# A nanobody against a bacterial HicB-like antitoxin

An aspartate on a strand of the target, a bacterial HicB-like antitoxin domain-containing protein, sits in the middle of an acidic site, between a glutamate- and glycine-rich loop and a helix. All structures and binding outcomes here are computer predictions rather than measurements.

Target sequence: MSKLQYPFNISVLPPEEGGGYLIEFPDLPGCISDGETIDEAIANGKDALFCWIETSKQYGDEVPQPRSINNASCNAQ

Starting nanobody: QVQLVETGGGLVQAGGSLRLSCAASGRTFSSYNMAWFRQAPGTEREFVALIYLSGNTYYADSVKGRFVISRDNDKNMAYLQMNSLKSEDTAIYYCGAIRIGTRPSGRRPEAIDYWGQGTQVTVSS

In silico complex, binder last:
Amino acid sequence: MSKLQYPFNISVLPPEEGGGYLIEFPDLPGCISDGETIDEAIANGKDALFCWIETSKQYGDEVPQPRSINNASCNAQ
Amino acid sequence: QVQLVETGGGLVQAGGSLRLSCAASGRTFSSYNMAWFRQAPGTEREFVALIYLSGNTYYADSVKGRFVISRDNDKNMAYLQMNSLKSEDTAIYYCGAIRIGTRPSGRRPEAIDYWGQGTQVTVSS
Repeated sequence: MSKLQYPFNISVLPPEEGGGYLIEFPDLPGCISDGETIDEAIANGKDALFCWIETSKQYGDEVPQPRSINNASCNAQ
Repeated sequence: QVQLVETGGGLVQAGGSLRLSCAASGRTFSSYNMAWFRQAPGTEREFVALIYLSGNTYYADSVKGRFVISRDNDKNMAYLQMNSLKSEDTAIYYCGAIRIGTRPSGRRPEAIDYWGQGTQVTVSS
């Protein structure tokens, strides 16, 4: 079975939020991280993804699959 | 829950060095990014340094080039190596833990989920 890959969005954090870059995973509500460069944000985002999924499993929650049906970020018209 | 204990503070002459340690106990250390803040009398807690689980770091402008944050995930430790200390560095230094994946990392006190009790650093001229 192939590894699941979650799409992500990168955006710029304004100076009042500390600057740098925000990474968000639309399929995983609340899963975000940041970094000073895009590459750092992605690396930190992989840790956030892992921690989010591990926490979800600990509480017995269903982990959404990547690009889930009806996810507006992934299936936007 | 995570408990954090800072050690290594003390009195040092300007230009000197100190190494602060932050021992974490409780939940898995690998679920947290780690930060150091400081607070001088009559001021709010000020961000000093941040280290992500990945090893990426970020520093306040006032300490860049003088302070080095690091972490040892096997020992559940975070460190702050402070070099070329100035009297303006006098403060109580706090270790903070930020849960990964819930918000942008903790360059602000409000992002910190757990704080240590602090360790005093005093830099004499």

Numbering is sequential along each chain. The aspartate is target D34, initially met by binder Y52 from CDR2 and S105 and R107 from CDR3. All mutations are in the binder. Each mutant is built on and compared with the running best, which changes only when a mutant ranks better.

## L53P+R108S

L53 in CDR2 rests against target D47, and R108 in CDR3 hydrogen-bonds to the backbone of target E16. The mutant ranks worse. It has no reliable pose, but proline may distort CDR2, and serine is probably too short to replace arginine.

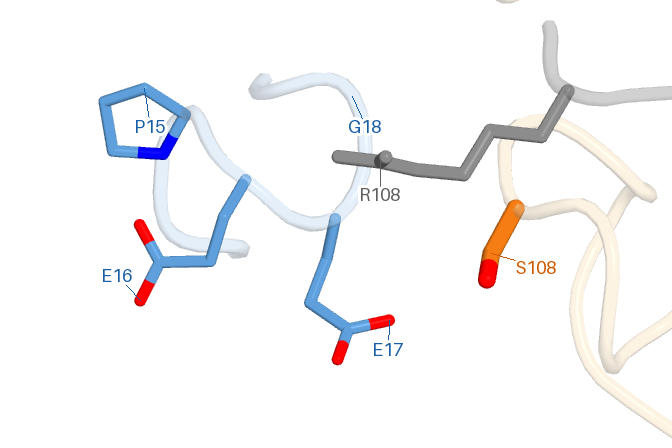
R108S, with the old side chain gray, the new one orange, and target P15, E16, E17 and G18 blue. Each close-up shows one of several predicted models, with close polar atoms joined by dashes; only those that persist from model to model count as bonds in the text.

## L53F+R103Y

Aromatic rings replace L53, which contacts target D47, and CDR3's R103, which grazes target I32. The pair is predicted to be damaging. The binder cannot be placed with confidence, so contacts offer no explanation.

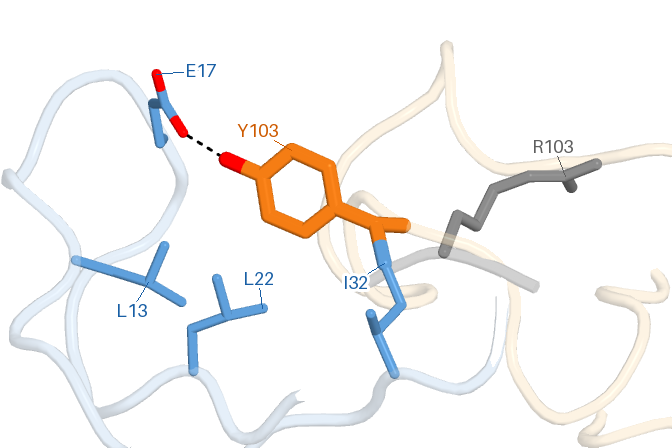
R103Y beside target L13, E17, L22 and I32.

## L53W+S105L

L53 lies against target D47, while S105 hydrogen-bonds to target D34 through both backbone and side chain. These mutations are expected to reduce affinity. The pose is uncertain, though leucine may suit the carboxylate poorly, being bulkier than serine and lacking its hydroxyl.

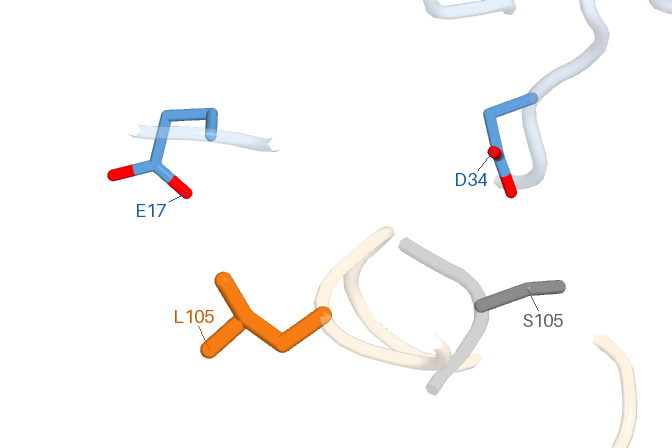
S105L, laid onto the earlier pose, near target E17 and D34.

## S31D+Y58R

S31 in CDR1 brushes target C51, and Y58 in CDR2 leans on target E36. This mutant ranks better, and both mutations carry forward. D31 remains peripheral, whereas R58 forms salt bridges with target D34 and E36 and hydrogen-bonds to the backbone of G18 and G19. Charge complementarity is the likely benefit, although neither mutation is tested alone.

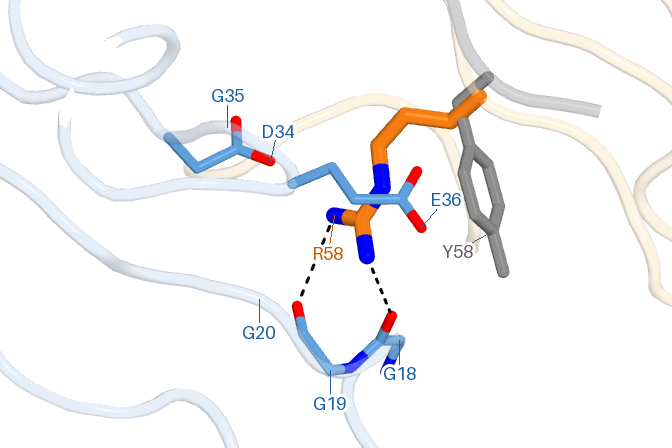
Y58R among target G18, G19, D34 and E36.

## N56Y+P104I

N56 in CDR2 touches target E40 and hydrogen-bonds to N44; P104 in CDR3 sits against target L22 and I32. The pair is predicted to be advantageous and joins the running best. Y56 gives up the hydrogen bond but lies along target E40 and A43 on the helix, while I104 meets target L13, L22 and D34. Better nonpolar packing at either position may be responsible.

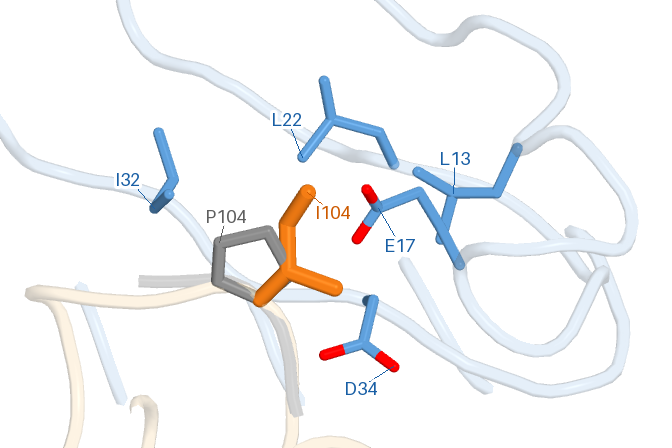
P104I beside target L13, L22, I32 and D34.

## Y52F+Y56R

Y52 hydrogen-bonds to target D34 and packs against it and N44, while Y56 covers target E40 and A43. The mutant ranks far worse. No dependable pose emerges; loss of the hydroxyl at 52, the ring at 56, or both could be the cause.

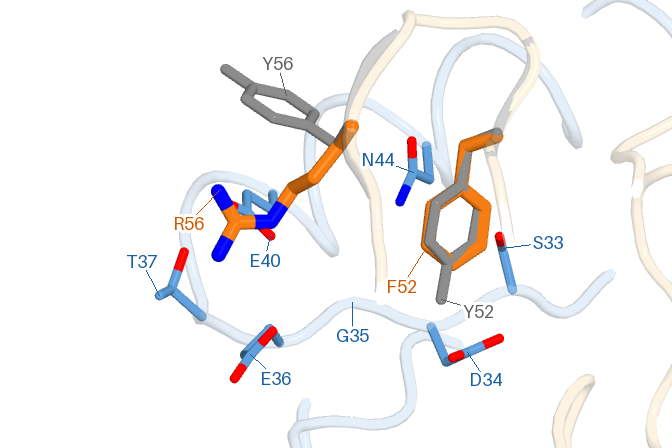
Y52F+Y56R, laid onto the earlier pose, near target D34, E40 and N44.

## L53M+Y56W

Both positions face the target helix, L53 at D47 and Y56 at E40 and A43. A large reduction in affinity is expected. M53 only skims target D47, and W56 keeps E40 but loses A43. Binder S54 gains a backbone hydrogen bond to target D47, apparently too little to offset the looser packing.

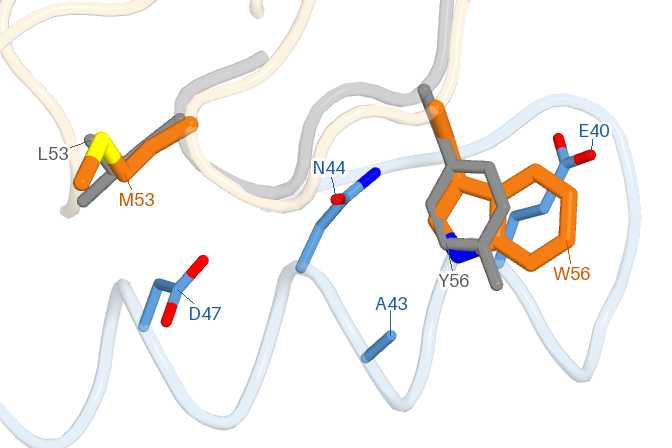
L53M+Y56W along target E40, A43, N44 and D47.

## Y52F+R58T

Y52 hydrogen-bonds to target D34, and R58 forms a salt bridge with it while also reaching target G18, G19 and E36. The change is predicted to be severely damaging. Without a trustworthy pose the reason is inferred: both mutations remove polar groups that engage D34.

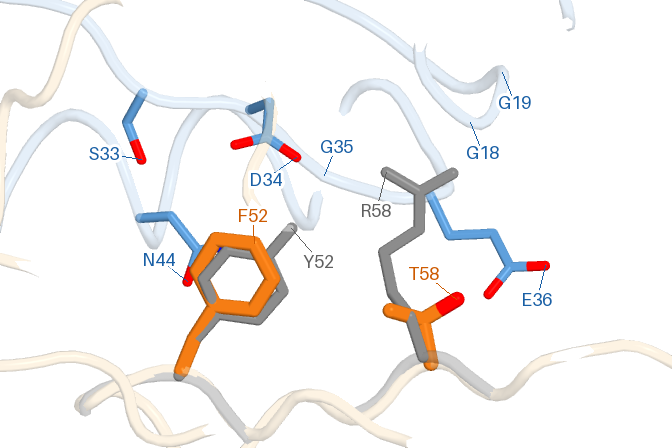
Y52F+R58T, laid onto the earlier pose, near target G18, D34, E36 and N44.

## G101Y+S105D

G101 in CDR3 makes a backbone-to-backbone hydrogen bond with target I32, and the S105 backbone bonds to target D34. The mutant ranks far worse. Y101 keeps its bond and adds packing against target A48, C51, W52 and T55. However, D105 loses target D34, and binder I104 loses target L13. Repulsion between the new carboxylate and the acidic site may outweigh the added contacts.

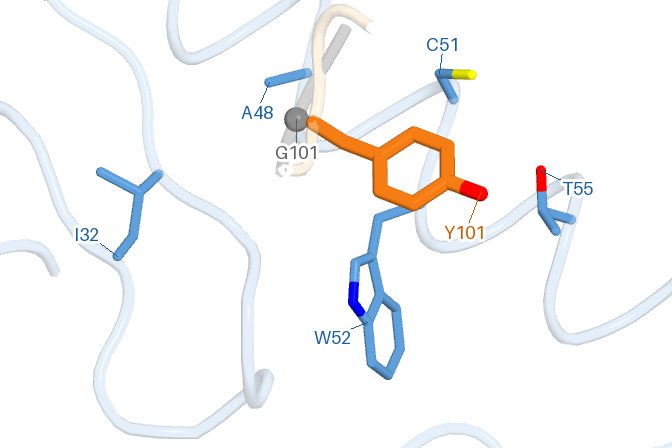
G101Y beside target I32, A48, C51, W52 and T55.

## Y52W+R107H

Y52 hydrogen-bonds to target D34 and touches N44; R107 rests on target G18 and bonds to its backbone. The pair is expected to enhance affinity and is carried forward. Binder W52 hydrogen-bonds to the backbone of target D34 and spreads over D34, G35 and N44. H107 stays against G18 without the bond, and binder R58 regains a salt bridge with target E36. A broader ring that still donates a hydrogen bond plausibly helps, though histidine's share is unknown.

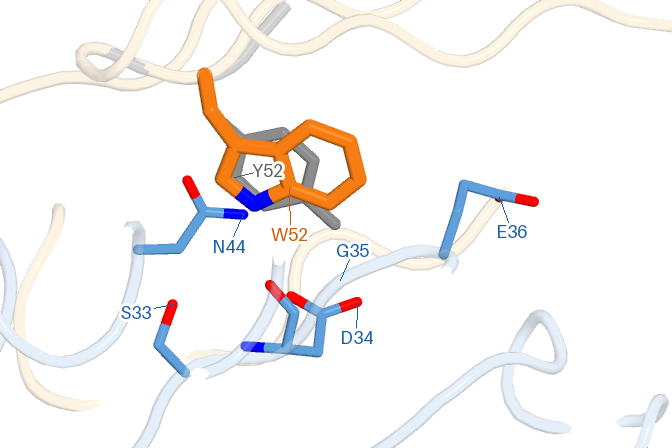
Y52W beside target D34, G35 and N44.

## G101F+T102H

G101 pairs with the backbone of target I32, and its neighbour T102 lightly touches target G30, I32 and W52. This combination is predicted to be highly damaging. F101 reaches target A48, C51 and W52, but the I32 bond disappears, and binder I104 and S105 lose their hold on target D34. The larger side chains may displace CDR3.

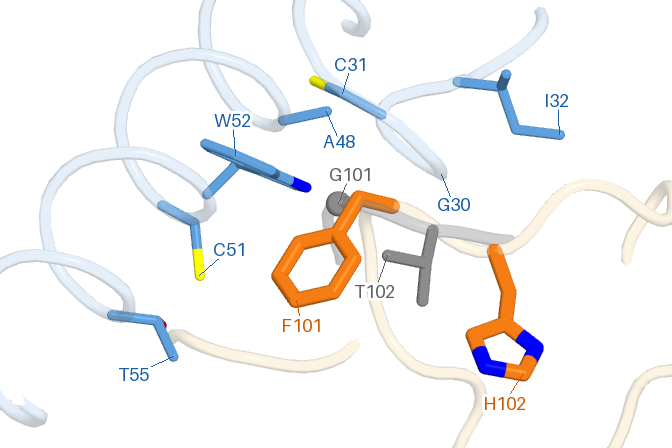
G101F+T102H near target G30, I32, A48, C51 and W52.

## I100V+G101F

I100 in CDR3 nestles against target D47, A48 and C51, beside G101's bond to target I32. The mutant ranks worse. V100 retains only C51, while F101 keeps the bond and contacts target A48, C51 and W52. Binder I104 and S105 again lose their contacts with target D34, suggesting that the new packing comes at the expense of the old.

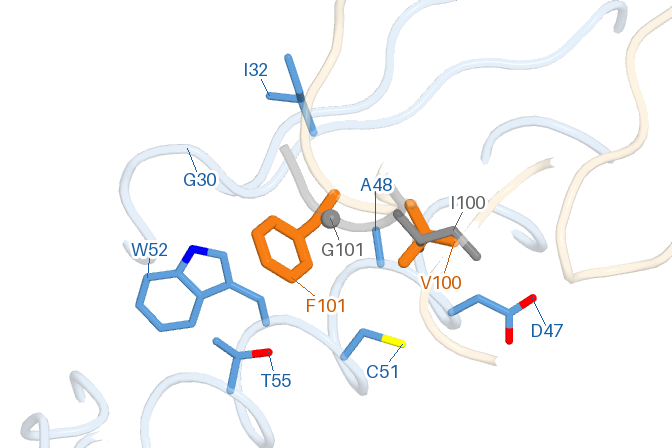
I100V+G101F near target I32, D47, A48, C51 and W52.

## G101F+R108S

G101 bonds to target I32, while R108 holds the backbone of target E16 and forms a salt bridge with E17. Reduced affinity is expected. F101 preserves the bond and lies against target A48, C51, W52 and T55, but S108 makes no lasting contact. Releasing the acidic loop may cost more than the ring returns, or the ring may itself be unfavorable.

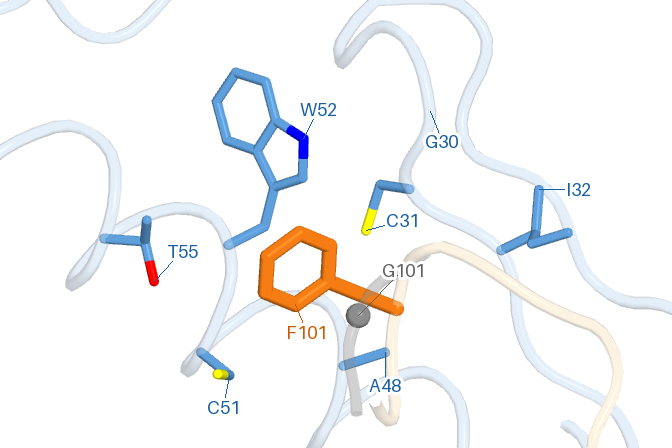
G101F beside target I32, A48, C51, W52 and T55.

## Y56K+G101Y

Y56 covers target E40 and A43, and G101 pairs with target I32. The result ranks far worse. There is no reliable pose to interpret, but lysine, despite its charge, may be a poor substitute for a flat ring, and tyrosine may crowd CDR3.

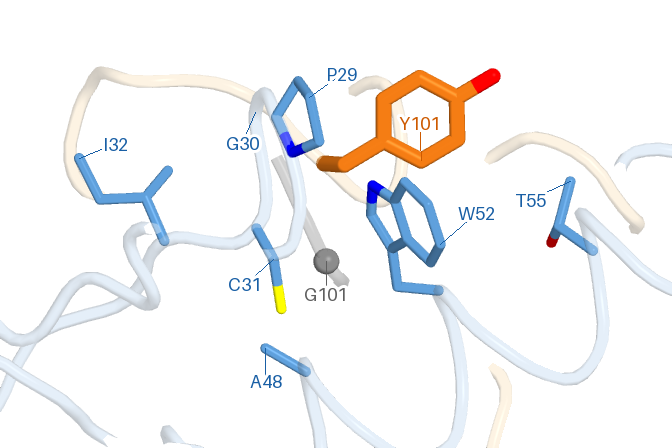
G101Y near target G30, I32, A48 and W52.

## G106L+R108N

G106 in CDR3 grazes target E17 and D34, and R108 engages target E16 and E17. The mutations are expected to reduce affinity sharply. L106 scarcely reaches D34, and N108 finds no stable partner. Target D34 also loses its contacts with binder R58, I104 and S105, so the loop may depend on glycine's flexibility, arginine's anchoring, or both.

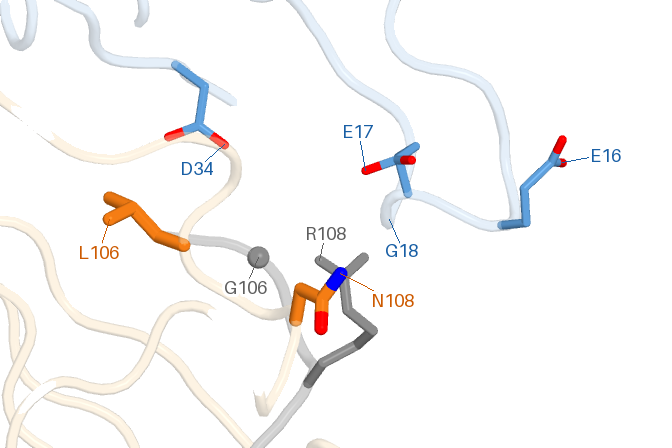
G106L+R108N beside target E16, E17, G18 and D34.

## Y56K+I104R

Y56 rests on target E40 and A43, and I104 on target L13 and D34. The pair is predicted to be very damaging. The pose is unresolved, but added positive charge apparently cannot replace this packing, even on an acidic surface.

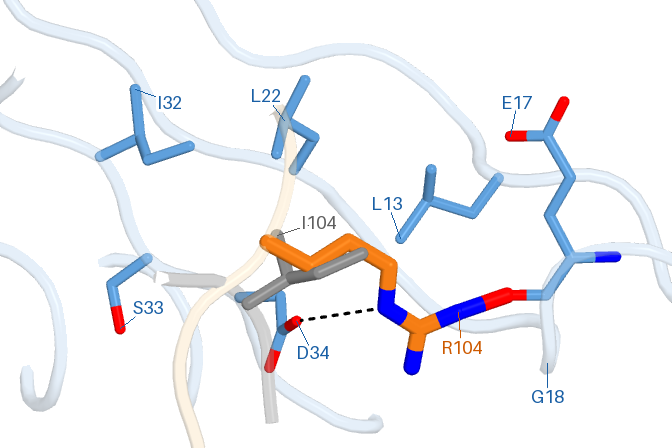
I104R among target L13, E17, L22, I32 and D34.

## What this target wants from a binder

The best design carries S31D+Y52W+N56Y+Y58R+P104I+R107H. It ranks far better than the start, and its interface is predicted with moderate confidence.

Final nanobody: QVQLVETGGGLVQAGGSLRLSCAASGRTFSDYNMAWFRQAPGTEREFVALIWLSGYTRYADSVKGRFVISRDNDKNMAYLQMNSLKSEDTAIYYCGAIRIGTRISGHRPEAIDYWGQGTQVTVSS

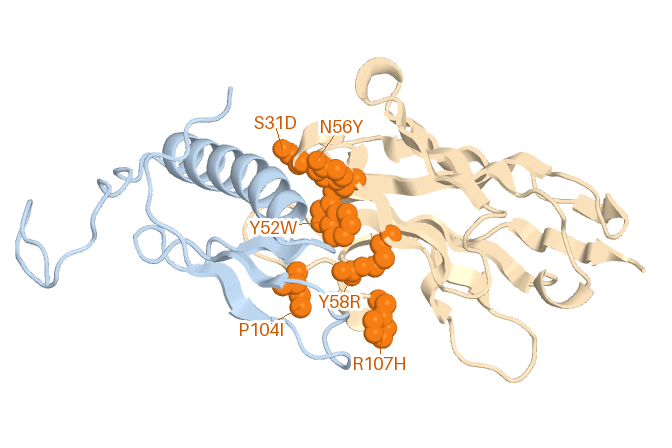
The final complex, with the target pale blue, the binder pale orange and the mutated side chains as orange spheres.

Because the mutations come in pairs, preferences at single positions are inferences. The predictions favor surrounding target D34 with an aromatic hydrogen-bond donor at binder position 52, an arginine at 58 that also reaches target E36, and the backbone of S105. They favor well-fitted packing on either side: binder L53, Y56 and I100 on the helix, and I104 against target L13. Binder S54 adds a hydrogen bond to target N44, G101 pairs with the strand at I32, and R108 supplies a long cationic side chain for the E16–E17 loop.

The predictions disfavor mutants with phenylalanine at binder position 52, replacements for L53, basic residues or tryptophan at 56, leucine or aspartate at 105, bulk at 106, or short side chains at 108. Aromatic rings at 101 can add contacts, yet every mutant carrying one ranks worse. Preserving the existing network appears to matter more than adding surface or positive charge.